# Interface changes in a minibinder against a Streptomyces RNase A-like protein

The target is an RNase A-like domain-containing protein from Streptomyces.

Target sequence: MASRRTWACRPPTFRAESARAESFGARALTDFKNDPLYTVAGDDESNHKYPIDLANQEGILGSHVVDQHAGKTDEQLEHRLRNQQIVRPTGIRPEAVSAFGSLAGAQRYTQAALDEPNNQRKIDNWLAGNPGPNSSRSLILTTNDVVGRSWDRGATAARDVTNVWVVLRPNPGSHPPFVVLTSMPTDKTQHP

Starting binder sequence: GLSPEERAEYERLMAELNAENARLMAEYDDLFANGGSREEYLDWRERLGAFHDRYDRLVARFQQ

In silico complex, binder last:
């Protein structure tokens, strides 16, 4: 697809927080990769069973971790809640929005979720079933760190959260044979 | 081990969950390809989370 500078003319279609005439994801990725604190390209991928590079996979099969969940300020999270409202009988959605403090944090904690042994067993079992293109797998990482910030609807401030929710989508033929569809800080815990 | 009856029930329920997963992912592909709003994405994401919560509870129920 030839690039069009408005989201209305491009798939994929998650509208930016502000109107832009430029390609949304490409500029953000360039800015992060030129940041002297960005360390993802320096990591040795051979140290991980399931190595990922969030910046390199952004946009593949709907992946939008960088665009949606990396480097958002508290003000951007609140602005998103005010501008993104879906009324339901049970309340106004979304109930919360969250982000890692930086692309480096998103990369570090998402990779940590893929490195965690119980999550690796979940991934192994899922991949052993040869999942079709409409499959997905959800993972939770619990940490002792502040992973990011979350703003609950109705709250007067963002709050620290310590866990990561990761969703994977199959990408047969690649290594690893999936993409990270989304990843975000959360207070969700694993189910029993 | 599951009994034959438990295994059959687990497989039936898992087939239903896999069909729901496929519908959710096809919906996401439609949103991604055809100009869905951020509100629609966030609603879908909540439904996907609820689906995965149910999936994990089913697996846990039959692994006792």
């Amino acid at each position: 697809m030839a690039s069009r500078r408005t989201w209305a003319c491009r798939p994929p279609t998650f509208r930016a927080e502000s109107a832009r005439a430029e390609s949304f994801g490409a500029r953000a990725l360039t800015d992060f990769k030129n940041d002297p604190l960005y360390t993802v390209a320096g990591d040795d991928e051979s140290n991980h069973k399931y190595p990922i590079d969030l910046a390199n996979q952004e946009g593949i099969l709907g992946s939008h971790v960088v665009d949606q969940h990396a480097g958002k300020t508290d003000e951007q999270l609140e602005h998103r809640l005010r501008n993104q409202q879906i009324v339901r009988p049970t309340g106004i959605r979304p109930e919360a929005v969250s982000a890692f403090g930086s692309l480096a944090g998103a990369q570090r904690y998402t990779q940590a979720a893929l490195d965690e042994p119980n999550n690796q067993r979940k991934i192994d079992n899922w991949l052993a079933g040869n999942p079709g293109p409409n499959s997905s797998r959800s993972l939770i990482l619990t940490t002792n760190d502040v992973v990011g910030r979350s703003w609950d609807r109705g709250a007067t401030a963002a709050r620290d959260v310590t866990n990561v929710w990761v969703v994977l989508r199959p990408n047969p033929g690649s290594h690893p044979p999936f993409v990270v569809l989304t990843s975000m800080p959360t207070d969700k815990t694993q189910h029993p | 081990g599951l009994s034959p009856e438990e295994r059959a029930e687990y497989e039936r329920l898992m087939a239903e969950l896999n069909a729901e997963n496929a519908r959710l992912m096809a919906e996401y592909d439609d949103l991604f390809a055809n100009g869905g709003s951020r509100e629609e994405y966030l609603d879908w994401r909540e439904r996907l989370g609820a689906f995965h919560d149910r999936y994990d509870r089913l697996v846990a129920r039959f692994q006792q």

All structures and binding effects described here are computed predictions, not measurements.

## Arg45Tyr+Gln63Glu

Arg45, in the binder's second helix, hydrogen-bonds to target His69 and lies against Trp165 and Met184; the binder's loop residue Gln63 makes no steady contact. The mutant is predicted to be strongly beneficial and becomes the reference. The binder shifts, and Tyr45 meets target Thr182 while Glu63 stays unengaged. An aromatic ring may suit this partly nonpolar surface better than a charge, although the changes are not separated.

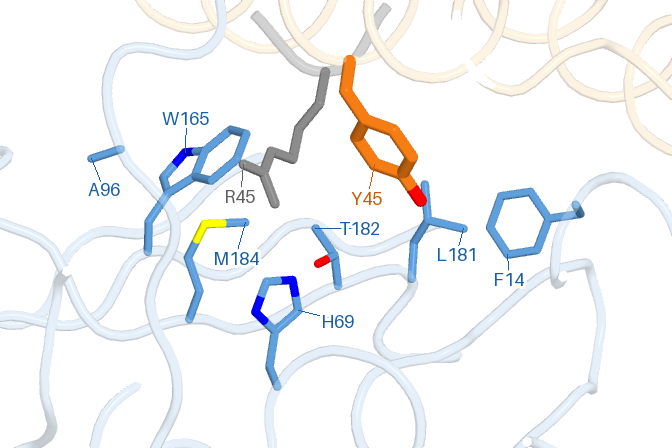
Arg45Tyr, with the old side chain gray, the new one orange, and target residues including Trp165, Thr182 and Met184 blue. Dashes in these pictures mark polar contacts in a single prediction; the discussion ignores those that don't recur across predictions.

## Glu46Asp+Asp56Asn

In helix 2, Glu46 forms a salt bridge with target Arg93, and Asp56 with target Lys122. The modelled interface deteriorates sharply, leaving no reliable pose. Neutralizing Asp56 is a plausible cause, but the pair does not isolate it.

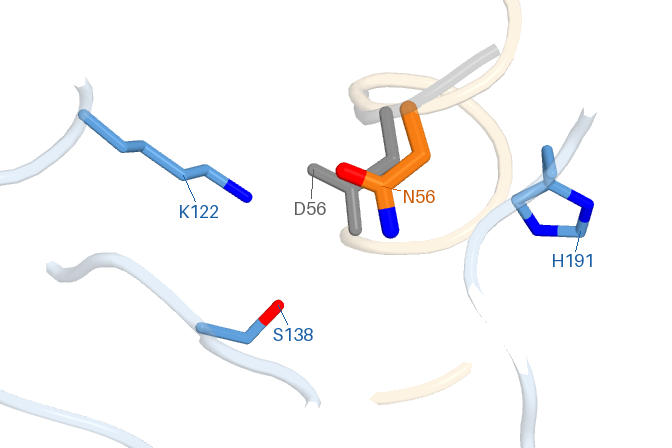
Asp56Asn overlaid on the reference, near target Lys122, Ser138 and His191.

## Met25Val

Met25, in helix 1, rests against target Asn134, Ser135, Ser136 and Arg169. Valine is predicted to destabilize the complex greatly, and the binder cannot be placed with confidence. A short, branched side chain probably cannot span the surface that methionine covers.

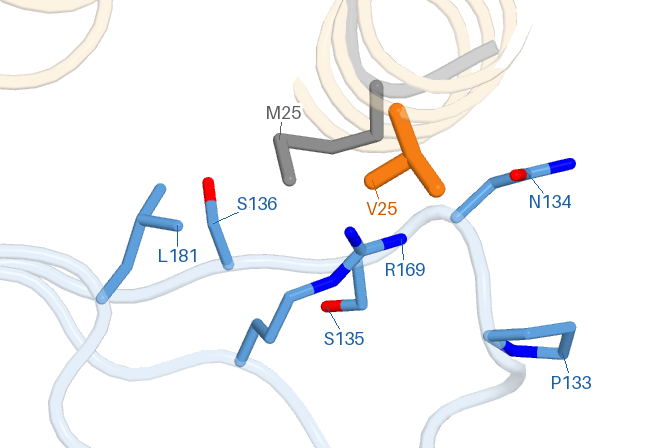
Met25Val overlaid on the reference, beside target Asn134, Ser135, Ser136 and Arg169.

## Tyr41Glu+Leu42Ser

In helix 2, Tyr41 has no steady partner, whereas Leu42 contacts target Gln84 and Ile86. This mutant is inferior by the score. In a shifted pose, Glu41 hydrogen-bonds to target His64, while Ser42 bonds to target Gln84 and touches Pro94. These contacts may not repay the loss of leucine's nonpolar packing.

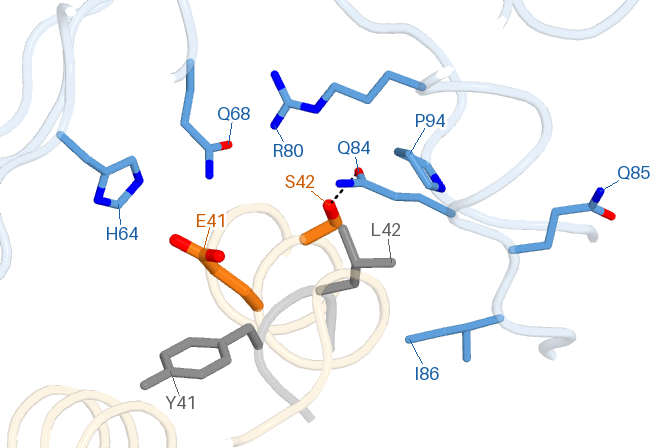
Tyr41Glu+Leu42Ser with target His64, Gln84, Ile86 and Pro94.

## Asp43Ser+Asp56Asn

The helix 2 acids Asp43 and Asp56 pair with target Arg88 and Lys122, respectively. Replacing both is predicted to be highly deleterious, and no dependable pose emerges. Lost charge pairing is the likely reason, with each position's share unknown.

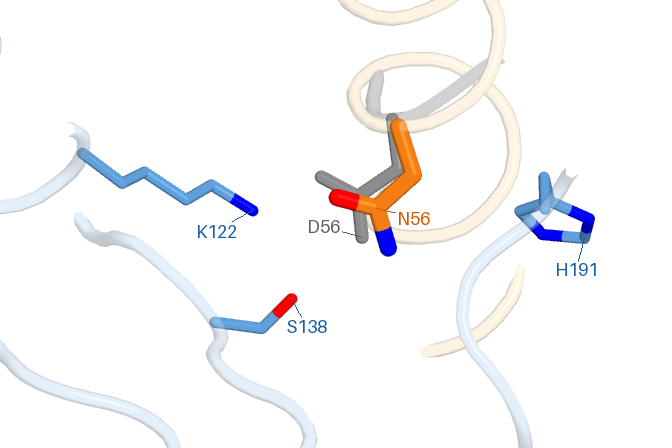
Asp56Asn superimposed on the reference, with target Lys122, Ser138 and His191.

## Tyr28Glu+Tyr41Phe

Tyr28, in helix 1, hydrogen-bonds to the backbone of target Gly62 and packs against Gly62 and Leu181; binder Tyr41 lacks a steady contact. By the score the mutant is far inferior, and its placement is uncertain. Losing the engaged ring at position 28 probably matters more than losing the hydroxyl at 41.

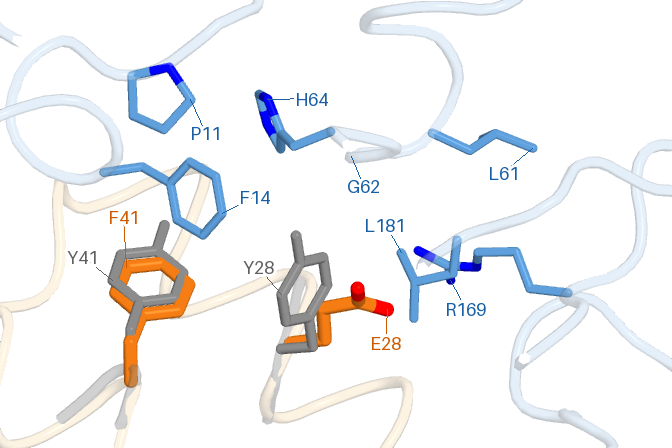
Tyr28Glu+Tyr41Phe overlaid on the reference, near target Gly62, His64 and Leu181.

## Glu39Lys+Leu48Met

Along helix 2, Glu39 grazes target Ile86 and Leu48 sits against target Val167. The modelled interface deteriorates. Lys39 hydrogen-bonds with target Gln84 and Gln85, and Met48 contacts target Trp165 instead of Val167. Losses elsewhere, including binder Leu42's packing against target Ile86, may outweigh these gains.

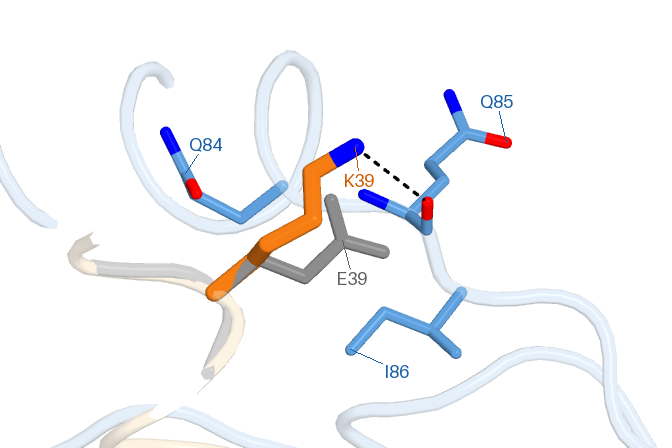
Glu39Lys, with the binders superimposed, beside target Gln84, Gln85 and Ile86.

## Ala22Asn+Asp56Thr

Ala22, in helix 1, only brushes target Asn134, while binder Asp56 pairs with target Lys122. The changes are predicted to destabilize the complex severely, with no trustworthy pose. Either the missing salt bridge or added bulk at position 22 could be responsible.

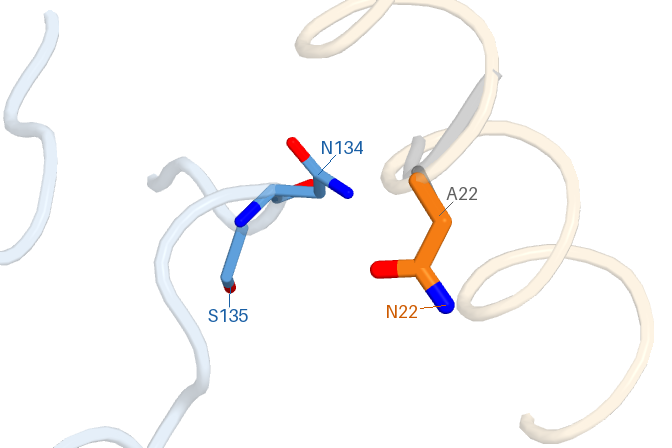
Ala22Asn overlaid on the reference, next to target Asn134 and Ser135.

## Asn21Thr

Asn21, in helix 1, touches target Ser135 and hydrogen-bonds to both the backbone and side chain of Ser136. Threonine is predicted to be strongly deleterious, leaving the binding mode unresolved. Its shorter side chain presumably cannot reproduce the amide's bonds.

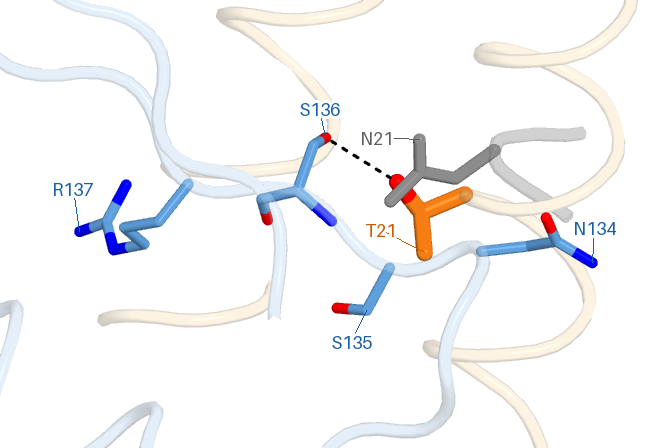
Asn21Thr with target Asn134, Ser135, Ser136 and Arg137.

## Leu48Glu+His52Leu

In helix 2, Leu48 contacts target Val167, and His52 lies along target Ser136, Arg137 and Ser138, hydrogen-bonding to Ser136. The mutant is far inferior by the score. It docks differently, with Glu48 engaging target Arg10 and Thr13, and Leu52 against target Thr13, Phe14, His191 and Pro192. Reversing the polarity of both positions probably spoils the fit to the original site.

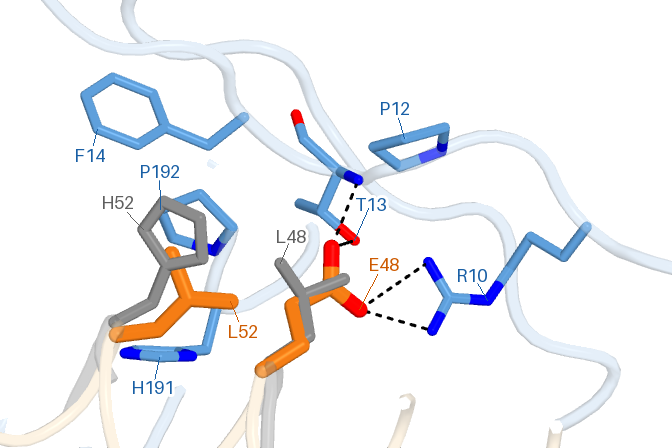
Leu48Glu+His52Leu, with the binders superimposed, near target Arg10, Thr13, Phe14 and His191.

## Tyr28Arg+Tyr55Phe

Binder Tyr28 engages target Gly62 and Leu181; Tyr55, in helix 2, packs against and hydrogen-bonds to target Arg137. The modelled interface deteriorates greatly, and no pose is convincing. Arginine may be a poor substitute for the ring, and phenylalanine lacks the bonding hydroxyl, so either could contribute.

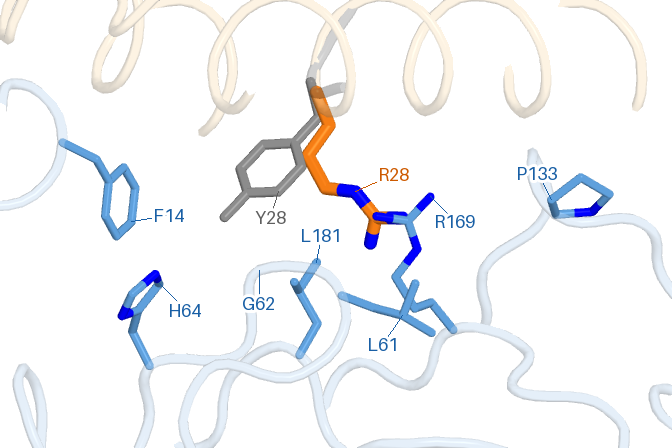
Tyr28Arg overlaid on the reference, with target Gly62, Arg169 and Leu181.

## Gly35Leu+Tyr41Met

Neither Gly35, in the loop between the binder's helices, nor Tyr41 contacts the target steadily. The pair is predicted to be deleterious. The pose shifts, Leu35 skims target Thr6, and Met41 remains unengaged. The contacts do not clearly explain the result.

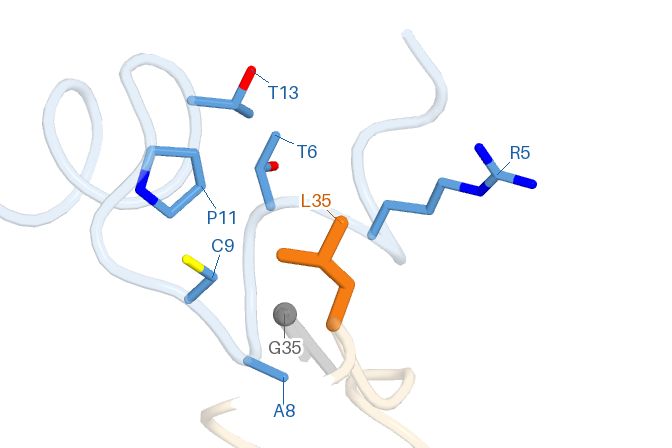
Gly35Leu near target Arg5, Thr6 and Ala8.

## Phe32Met

Phe32, in helix 1, lies against target Gly62. The change is predicted to stabilize the complex, and this mutant becomes the reference. Met32 reaches target Leu61 as well as Gly62, suggesting that a flexible nonpolar chain follows this loop better than a rigid ring.

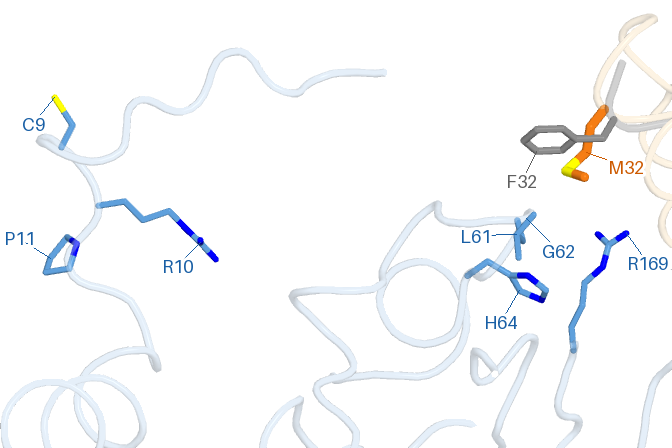
Phe32Met beside target Leu61, Gly62 and His64.

## Asp53Leu

Asp53, in helix 2, forms a salt bridge with target Lys188. Leucine is predicted to be neutral and is not carried forward. Leu53 packs against target Gln190, so either the bridge contributes little or new contacts offset its loss.

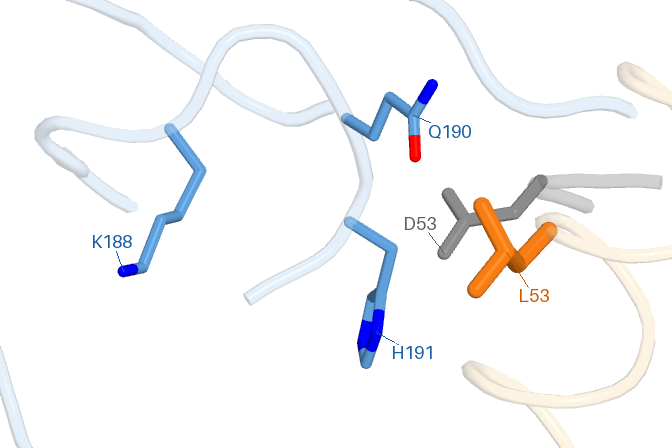
Asp53Leu with target Lys188, Gln190 and His191.

## Glu46Asp+Phe51Leu

In helix 2, Glu46 pairs with target Arg93, and Phe51 has only marginal contact with target Ser136. The modelled interface improves, and both changes enter the reference. Asp46 bridges target Arg88 as well as Arg93, while Leu51 has no steady contact and neighbouring His52 gains a hydrogen bond to target Ser138. The shorter acid may fit the arginine pair better, though neither change is isolated. Its tolerance here points to Asp56Asn as the likelier liability in Glu46Asp+Asp56Asn.

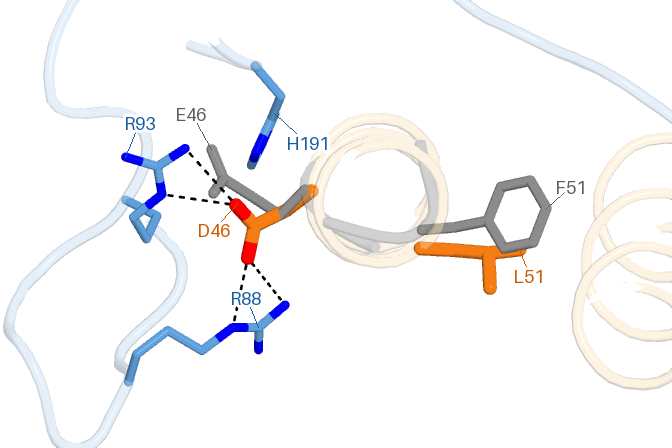
Glu46Asp+Phe51Leu, with the binders superimposed, near target Arg88, Arg93 and His191.

## Ala22Tyr

Binder Ala22 now shares a backbone-to-backbone hydrogen bond with target Asn134. The tyrosine mutant is far inferior by the score. Tyr22 keeps that bond and adds packing against Asn134, but the binder shifts and its Tyr55 loses the hydrogen bond to target Arg137. The bulky ring probably displaces a closely fitted helix.

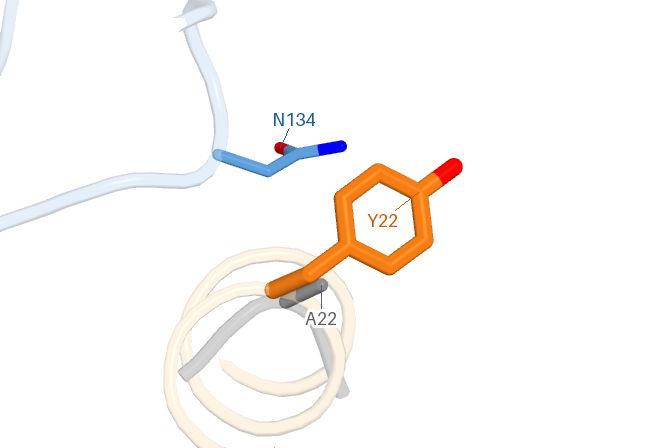
Ala22Tyr beside target Asn134.

## Final design and interface preferences

The best design carries Phe32Met+Arg45Tyr+Glu46Asp+Phe51Leu+Gln63Glu. It is far superior to the start by the score, with a confidently predicted interface.

Final sequence: GLSPEERAEYERLMAELNAENARLMAEYDDLMANGGSREEYLDWYDRLGALHDRYDRLVARFEQ

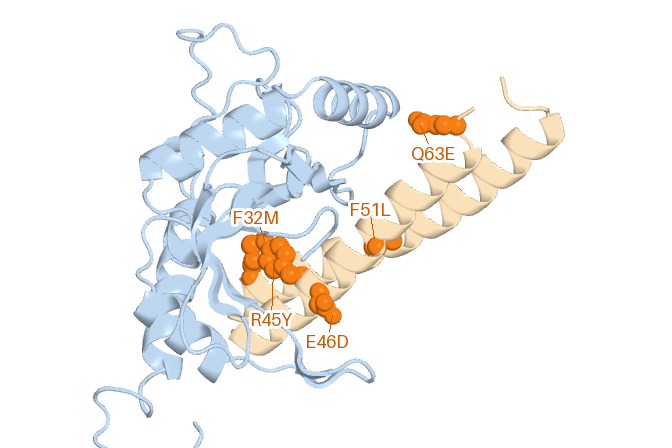
The final complex, with the target pale blue, the binder pale orange and side chains that differ from the start as orange spheres.

On binder helix 1, the predictions favor an amide at 21 for target Ser136, a small residue at 22, and flexible methionines at 25 and 32 against the target's Asn134–Ser136 and Leu61–Gly62 loops. Single changes support each preference.

Evidence elsewhere comes from paired changes and is less certain. It favors binder acids at 43, 46 and 56 facing target Arg88, Arg93 and Lys122, tyrosines at 28 and 45 around target His64 and Leu181, and leucines at 42 and 48. Hydrogen-bonding rings at binder positions 52 and 55 suit target Ser136–Ser138, whereas the salt bridge to target Lys188 appears dispensable.

The predictions disfavor short, branched residues at binder positions 21 and 25 and bulk at 22, and probably also charge at 28 or 48 and loss of the acid at 56.